Mutations in a nanobody designed against a Ruoffia rhodanese-like protein

The target was a rhodanese-like domain-containing protein from Ruoffia, and the sequence used may represent a single domain of it. The binder was a 115-residue nanobody (VHH), numbered sequentially along its chain rather than by an antibody scheme. All structures and binding effects described here came from prediction, and none from experiment.

Target sequence: MHKNIDITSFYQKANSESLIILDVRDTDEYEMGHVPNAINIPLDSLPKHTLALNEDETYYIICKTGKRAEKACHFLSEHGFKAICVEDGTQNWPGQLEHSNDFTVLL

Starting nanobody: EVQLVESGGGLVQTGDSLRLSCAASGSIFGIIAAAWFRQAPGKQRELVARVFVTGNAYYADFAKVRFTISRDTAKQTVYLQMSSLRPEDTAVYYCAVFTTPPDYWGQGTQVTVSS

Co-folded model of the target and the binder:
């Protein structure tokens, strides 16, 4: 399954709706700047985290250029999850990025 | 080493409410989500509710109306508020915290609902 959304449409949707956004880049990339409200689940770790995901939810998958996001969307779709691949990734994000100040949210 | 400690379980009657608590003994980094699972004797462990670090919550069908998952970040605690309890809710309830490895699991707290 290859549902995709271009970065401009994704930007507009993210500003108007509460989306679940999974950033599949490495953690250092995520900490240096990420789409607001994105949750970091690196691509290599994604198979270990499916217990946190549910088939009834829709996930928007983003990376730097879209290539890792395509792989993640393929994996998630094969495992029954609803995933939408964001084309062009964070490199073309038109808004401001959030930065993690190395702080991890405690429970 | 960080541990998750559940509390608040016990023996209650049909129709009662309980609040389960899950506290971390130290700092956990890279949190993706926190969740409650339950396992009745002879049954597979099943999701009750999950909350992403962003606040998005998901509930199993049996829990959607009667249960609420929440976080108190100041207390480093995750809660499961259970209302209108029924005998079929009898189970060991487990807290889980999913991170960019490892995942953390509590030892469980027993909830027993009598008729």
């Amino acid at each position: 399954m290859h549902k995709n959304i271009d970065i401009t449409s994704f930007y507009q949707k993210a500003n108007s709706e509460s989306l679940i956004i999974l950033d599949v880049r490495d953690t250092d990339e995520y900490e240096m700047g990420h789409v607001p409200n994105a949750i970091n689940i690196p691509l290599d770790s994604l198979p270990k985290h499916t217990l946190a995901l549910n088939e009834d939810e829709t996930y928007y998958i983003i990376c730097k250029t879209g290539k890792r996001a395509e792989k993640a969307c393929h994996f998630l779709s094969e495992h029954g999850f609803k995933a939408i691949c964001v084309e062009d990734g964070t490199q073309n994000w038109p808004g401001q990025l959030e930065h993690s100040n190395d702080f991890t949210v405690l429970l | 080493e960080v541990q998750l400690v559940e509390s608040g379980g016990g023996l209650v009657q049909t129709g009662d409410s309980l609040r389960l608590s899950c506290a971390a003994s130290g700092s956990i980094f890279g949190i993706i989500a926190a969740a409650w699972f339950r396992q009745a004797p002879g049954k597979q462990r099943e999701l009750v509710a999950r909350v992403f670090v962003t606040g998005n919550a998901y509930y199993a069908d049996f829990a959607k109306v009667r249960f609420t998952i929440s976080r108190d970040t100041a207390k480093q605690t995750v809660y499961l508020q259970m209302s209108s309890l029924r005998p079929e809710d009898t189970a060991v309830y487990y807290c889980a915290v999913f991170t960019t490895p490892p995942d953390y699991w509590g030892q469980g707290t027993q909830v027993t609902v009598s008729s």

The site included a hydrophobic patch around target Ile20, Ile39 and Tyr59, a helical stretch bearing His49, Leu51 and Ala52, an acidic loop from Asn54 to Glu57, and the C-terminal tail. In the starting model, the binder's CDR2 covered the patch and the acidic loop, CDR3 lay along the helical stretch, and CDR1 and nearby framework residues met the tail. Each variant was made from the running best, initially the starting design, and compared with it.

(1) Mutating binder Tyr58 to His in CDR2 and Phe98 to His in CDR3 sent computed binding sharply down. Tyr58 had packed against target Asn54, Asp56 and Glu57 and hydrogen-bonded to Asp56, while Phe98 had rested on target Leu51 and Ala52. The variant could not be placed reliably on the target. Histidine is smaller and more polar than either original residue, but the two effects could not be separated.

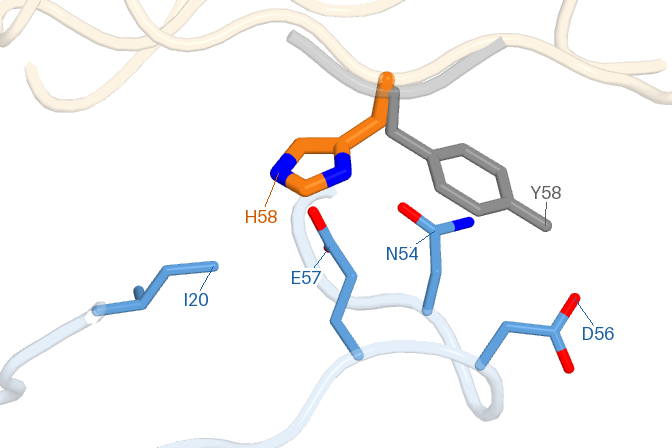
Tyr58 to His, overlaid on the earlier pose near target Asn54, Asp56 and Glu57, with the old side chain gray, the new one orange and target residues blue. Each close-up shows one of several predicted models, with close polar atoms joined by dashes; some don't hold up in repeat predictions, and the text doesn't count them.

(2) With binder Tyr58 to Lys, computed binding went down. The lysine kept contact with target Asn54 and formed salt bridges with Glu55 and Asp56, but the pose shifted. Binder Ile32 and Ala33 moved against target Ala52, while binder Arg50 gave up its contacts with Ala52 and Asn54 and bonded to the Leu51 backbone instead. Matching the loop's charge apparently did not compensate for losing the ring and displacing Arg50.

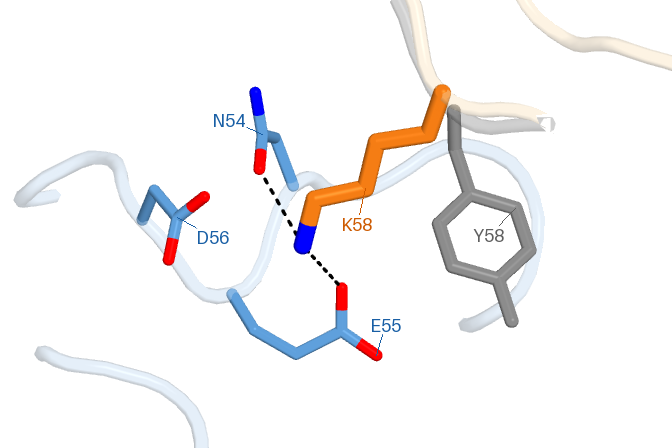
Tyr58 to Lys beside target Asn54, Glu55 and Asp56, with the old binder overlaid on the new pose.

(3) Binder Ser27 to Gln, in CDR1, left computed binding about the same. The serine had made no stable contact, and the longer glutamine only grazed target Val105, while binder Gln76 lost its packing on target Leu106. This peripheral position seemed to contribute little, and the serine was kept.

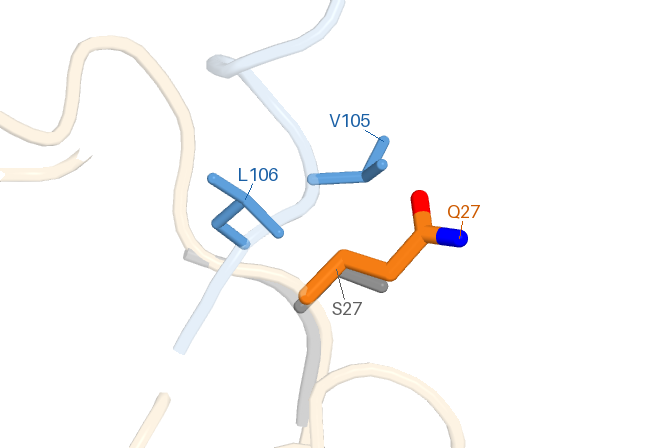
Ser27 to Gln near target Val105 and Leu106.

(4) Computed binding went far down for binder Phe98 to Ser. The phenyl ring had covered target Leu51 and Ala52, and without it no dependable pose emerged. A small hydroxyl side chain offers little to such a nonpolar surface, so this single mutation suggested that the hydrophobic bulk of Phe98 helped anchor CDR3.

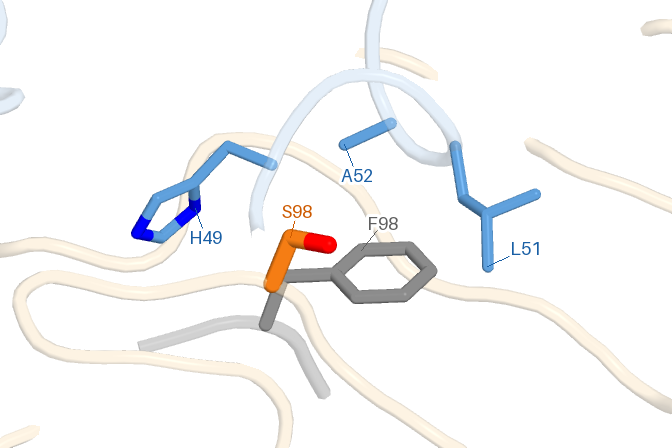
Phe98 to Ser with target His49, Leu51 and Ala52.

(5) Binder Phe52 to Asn, in CDR2, brought a large drop in computed binding. Phe52 had sat among target Ile20, Ile39, Ala52, Leu53 and Tyr59, and the model could not settle on a complex for the variant. A short polar amide was probably unable to fill this hydrophobic patch, and would be costly to bury there.

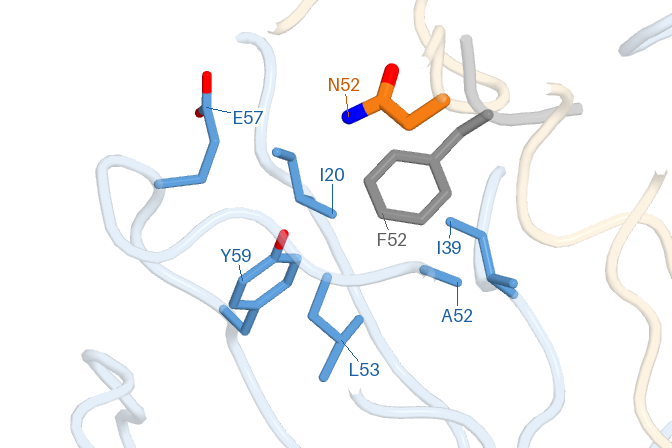
Phe52 to Asn among target Ile20, Ile39, Ala52, Leu53 and Tyr59.

(6) When binder Gly30 to Pro in CDR1 was paired with Ala57 to Val in CDR2, computed binding went steeply down. The original residues had only brushed target Thr104 and Glu57, respectively, so lost contacts did not explain why the pose became uncertain. Proline restricts the backbone and valine adds branched bulk, and either might have distorted its loop.

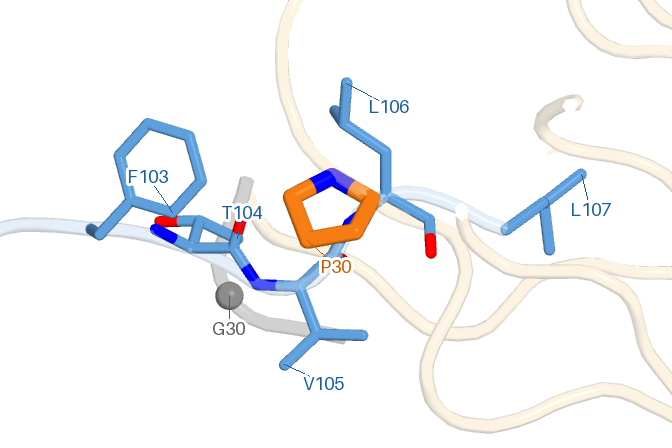
Gly30 to Pro, overlaid on the earlier pose beside the target tail from Phe103 to Leu107.

(7) Binder Val53 to Ile, in CDR2, took computed binding far down. The valine had lightly touched target Ile39 and Val105, whereas the isoleucine packed on Ile39, Ile41 and Ala52 and made a backbone-to-backbone hydrogen bond with Ala52. Meanwhile, binder Arg50 lost its packing on target Ala52 and its hydrogen bond to Asn54. The larger side chain may have gained its own contacts by pulling CDR2 out of a better arrangement.

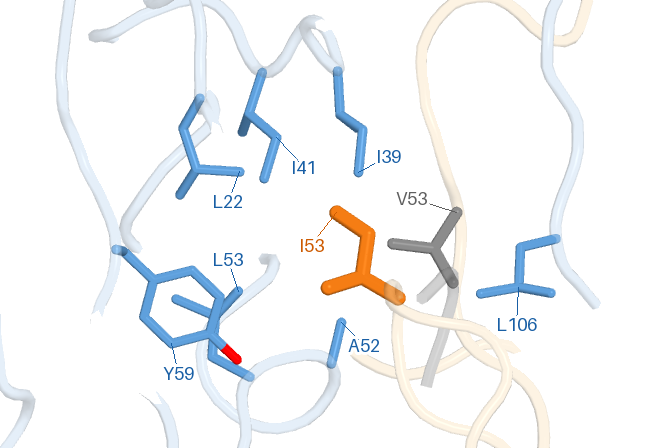
Val53 to Ile near target Ile39, Ile41 and Ala52, with the old binder overlaid on the new pose.

(8) Combining binder Arg50 to Ser in CDR2 with Phe98 to His drove computed binding strongly down, leaving no trustworthy pose. Arg50 had packed on target Ala52, hydrogen-bonded to its backbone and to Asn54, and formed a salt bridge with Glu57. Serine has neither the reach nor the charge for that role. Because the Phe98 contact with target Leu51 and Ala52 was altered too, the cost of removing the arginine was not isolated.

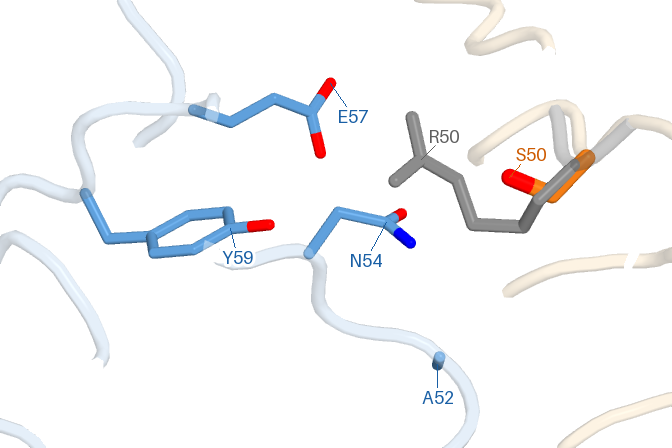
Arg50 to Ser, overlaid on the earlier pose with target Ala52, Asn54, Glu57 and Tyr59.

(9) For binder Tyr58 to Ser, computed binding went down by a wide margin, and the binder's placement was unresolved. Serine retained a hydroxyl, but was presumably too short to reach target Asp56 as tyrosine had, or to cover Asn54 and Glu57.

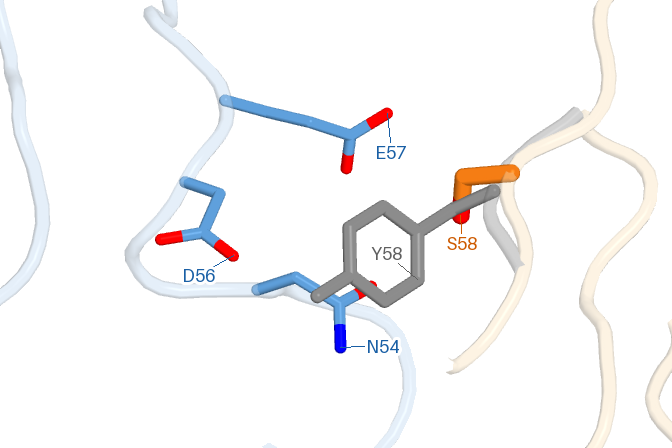
Tyr58 to Ser, overlaid on the earlier pose beside target Asn54, Asp56 and Glu57.

(10) Binder Tyr58 to Arg also sent computed binding far down. Although a long cationic side chain might seem suited to target Asp56 and Glu57, no credible complex was predicted. Together with the lysine and serine variants, this suggested that the acidic loop favored tyrosine's rigid ring and well-placed hydroxyl over positive charge or polarity alone.

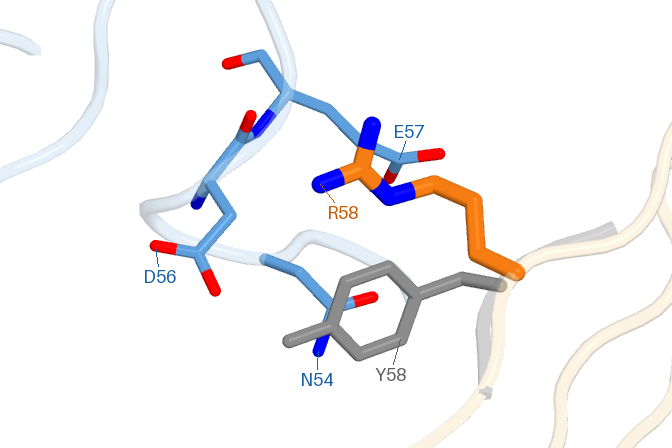
Tyr58 to Arg, overlaid on the earlier pose beside target Asn54, Asp56 and Glu57.

(11) With binder Pro101 to Ala, in CDR3, computed binding went up. Both residues only skimmed target His49, so the contacts did not account for the gain. Removing one of the adjacent prolines may have let the loop settle more easily. This variant became the running best.

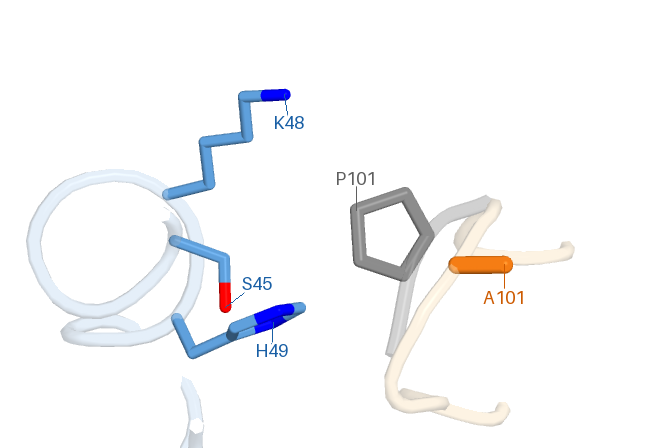
Pro101 to Ala near target Ser45, Lys48 and His49.

(12) Binder Thr100 to Val, in CDR3, made no appreciable difference to computed binding. In the running best, the threonine lay loosely against target Thr27, Asn40, Pro42 and His49, and the valine packed more firmly on Asn40 and Pro42. The two side chains have nearly the same shape, which may have mattered more here than polarity. The threonine was retained.

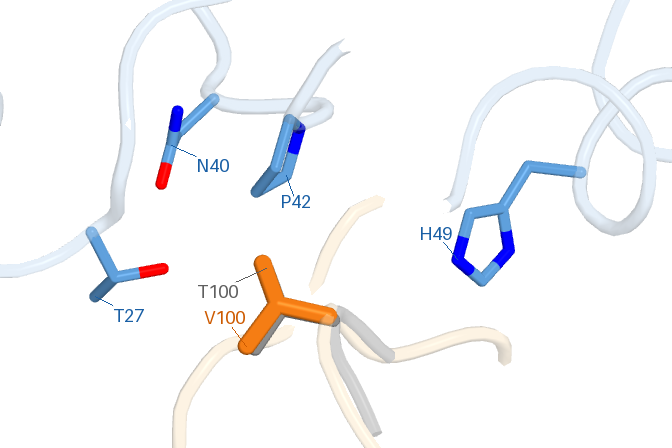
Thr100 to Val with target Thr27, Asn40, Pro42 and His49.

(13) Computed binding went up for binder Asn56 to Gln, in CDR2. The asparagine had simply packed on target Ile20. Glutamine preserved that contact and added hydrogen bonds to target Ser18 and the backbone of Leu19. Its extra methylene probably brought the amide within reach of these polar groups at the edge of the hydrophobic patch. The mutation joined Ala101 in the running best.

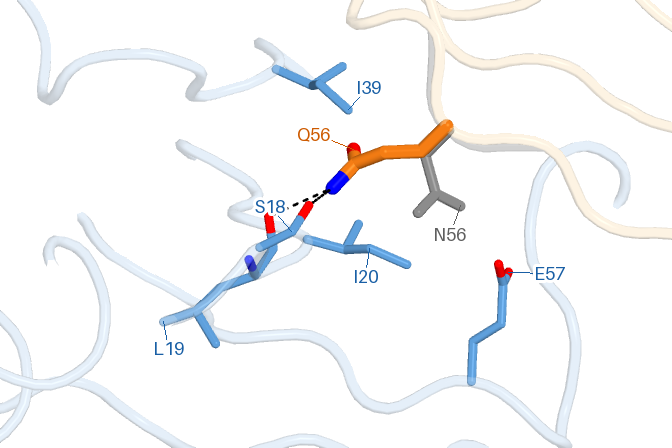
Asn56 to Gln beside target Ser18, Leu19 and Ile20.

(14) Binder Ile28 to Asn in CDR1, together with Phe52 to Leu, pushed computed binding far down, and no reliable pose remained. Ile28 had made only marginal contact with target Leu107, whereas Phe52 had packed on Ile20, Ile39, Leu53 and Tyr59. Leucine may have filled that patch less well than a flat ring, but the polar residue in CDR1 could also have been responsible.

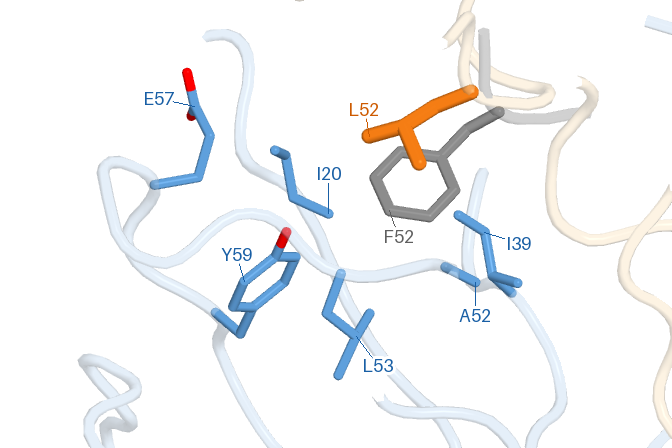
Phe52 to Leu among target Ile20, Ile39, Leu53 and Tyr59.

(15) Mutating binder Gln56 to Ser and reverting Ala101 to Pro moved computed binding down. The serine lost the hydrogen bonds to target Ser18 and Leu19 and only brushed Ile20 and Glu57, and binder Val53 no longer packed on target Ile39. Position 101 stayed in faint contact with target His49. The decline was consistent with undoing both earlier gains, although the share of each was unknown.

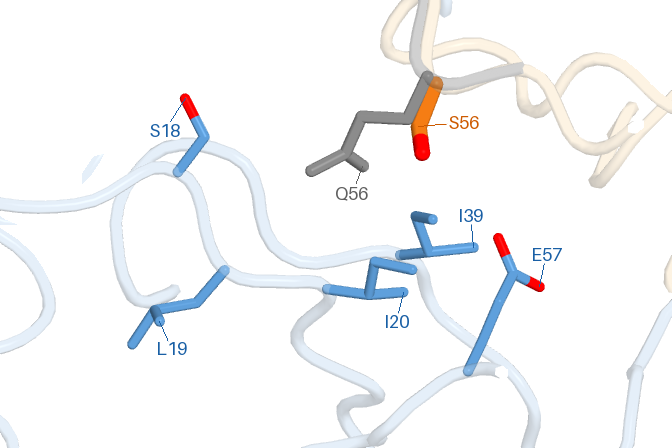
Gln56 to Ser near target Ser18, Leu19, Ile20 and Glu57.

(16) After binder Phe52 to Tyr, computed binding held roughly level. The ring still packed on target Ile20, Ile39 and Tyr59, though no longer on Leu53, and the tyrosine hydrogen-bonded to Tyr59 and the Ala52 backbone. Binder Arg50 lost its own bond to that backbone, so gains and losses may have cancelled. The patch accepted either aromatic residue, and phenylalanine was kept.

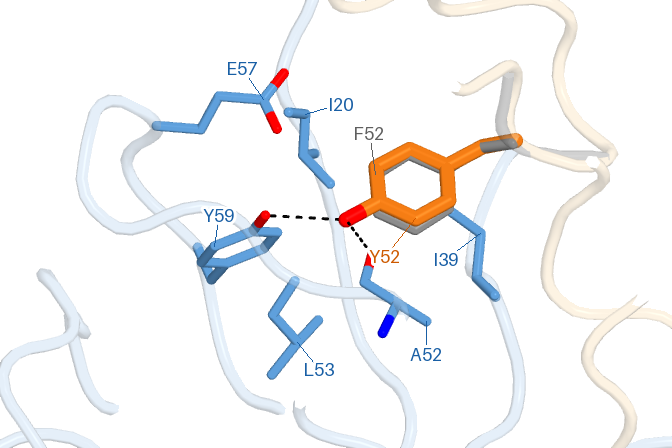
Phe52 to Tyr among target Ile20, Ile39, Ala52, Leu53 and Tyr59.

(17) Binder Gln56 to Glu with Phe98 to His produced a large fall in computed binding, and the complex could not be modelled with confidence. Glutamate lacks the amide hydrogens that glutamine could donate to target Ser18 and Leu19, and it brings negative charge toward an already acidic site. However, every variant carrying His98 had lost the phenyl ring on target Leu51 and Ala52 and fared similarly, so the glutamate could not be judged on its own.

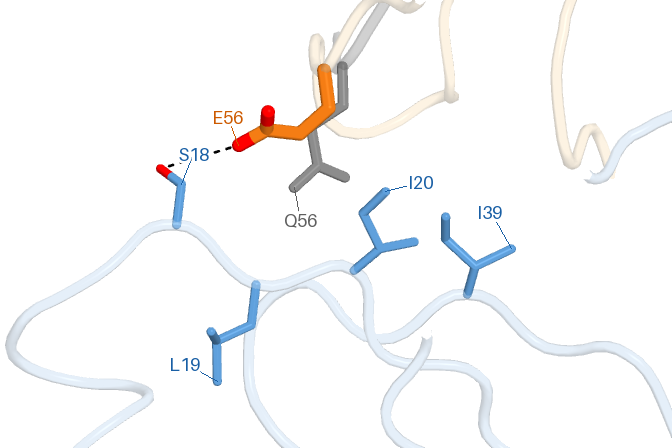
Gln56 to Glu beside target Ser18, Leu19, Ile20 and Ile39.

(18) With binder Phe29 to His in CDR1 and Pro102 to Gly in CDR3, computed binding went up. Phe29 had packed on target Phe103 in the running best, whereas the histidine merely grazed Thr104. Neither residue at binder position 102 made a lasting contact. The contacts thus offered no explanation, and although glycine may have relaxed CDR3, neither mutation could be credited alone. Both were carried forward.

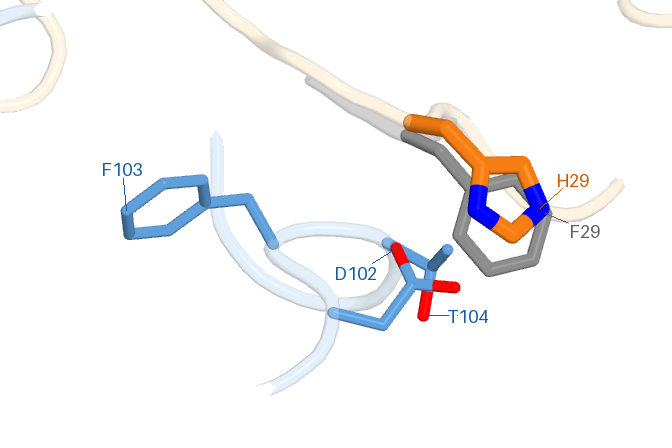
Phe29 to His near target Asp102, Phe103 and Thr104.

The best design overall was variant 18, which differed from the start by Phe29 to His, Asn56 to Gln, Pro101 to Ala and Pro102 to Gly. Its computed binding was far above that of the starting design, and its interface was predicted with confidence.

Final nanobody: EVQLVESGGGLVQTGDSLRLSCAASGSIHGIIAAAWFRQAPGKQRELVARVFVTGQAYYADFAKVRFTISRDTAKQTVYLQMSSLRPEDTAVYYCAVFTTAGDYWGQGTQVTVSS

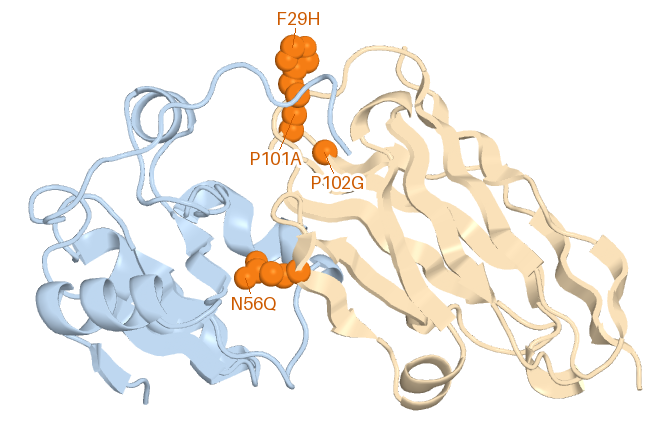
The whole final complex, with the target pale blue, the binder pale orange and the side chains that differ from the start shown as orange spheres.

The predictions favored an interface built around CDR2 and supported by CDR3. They called for an aromatic residue, Phe or Tyr, at binder position 52 in the patch formed by target Ile20, Ile39 and Tyr59, a tyrosine at 58 across the acidic loop, and a large hydrophobic side chain such as Phe at 98 over target Leu51 and Ala52. At binder position 56 they favored glutamine, a neutral amide long enough to reach target Ser18 and Leu19. Binder Arg50 linked target Ala52, Asn54 and Glu57, and although it was never mutated alone, computed binding went down in both modelled poses where it lost Asn54. Around this core, binder Ile32 packed on target Ile39, Ile41 and His49, while binder Ile31, Arg71, Gln76, Val78 and Val97 enclosed the target's terminal Leu107, although the need for these contacts went untested.

The predictions argued against small polar residues at binder positions 52, 58 and 98, against trading Tyr58 for a positive charge, and against enlarging Val53 to Ile. They tolerated the changes tried at binder positions 27 and 100, and preferred a CDR3 with fewer prolines, most clearly at 101. Overall, they favored keeping the aromatic anchors seated and adding polar contacts at the rim without disturbing the rest of the interface.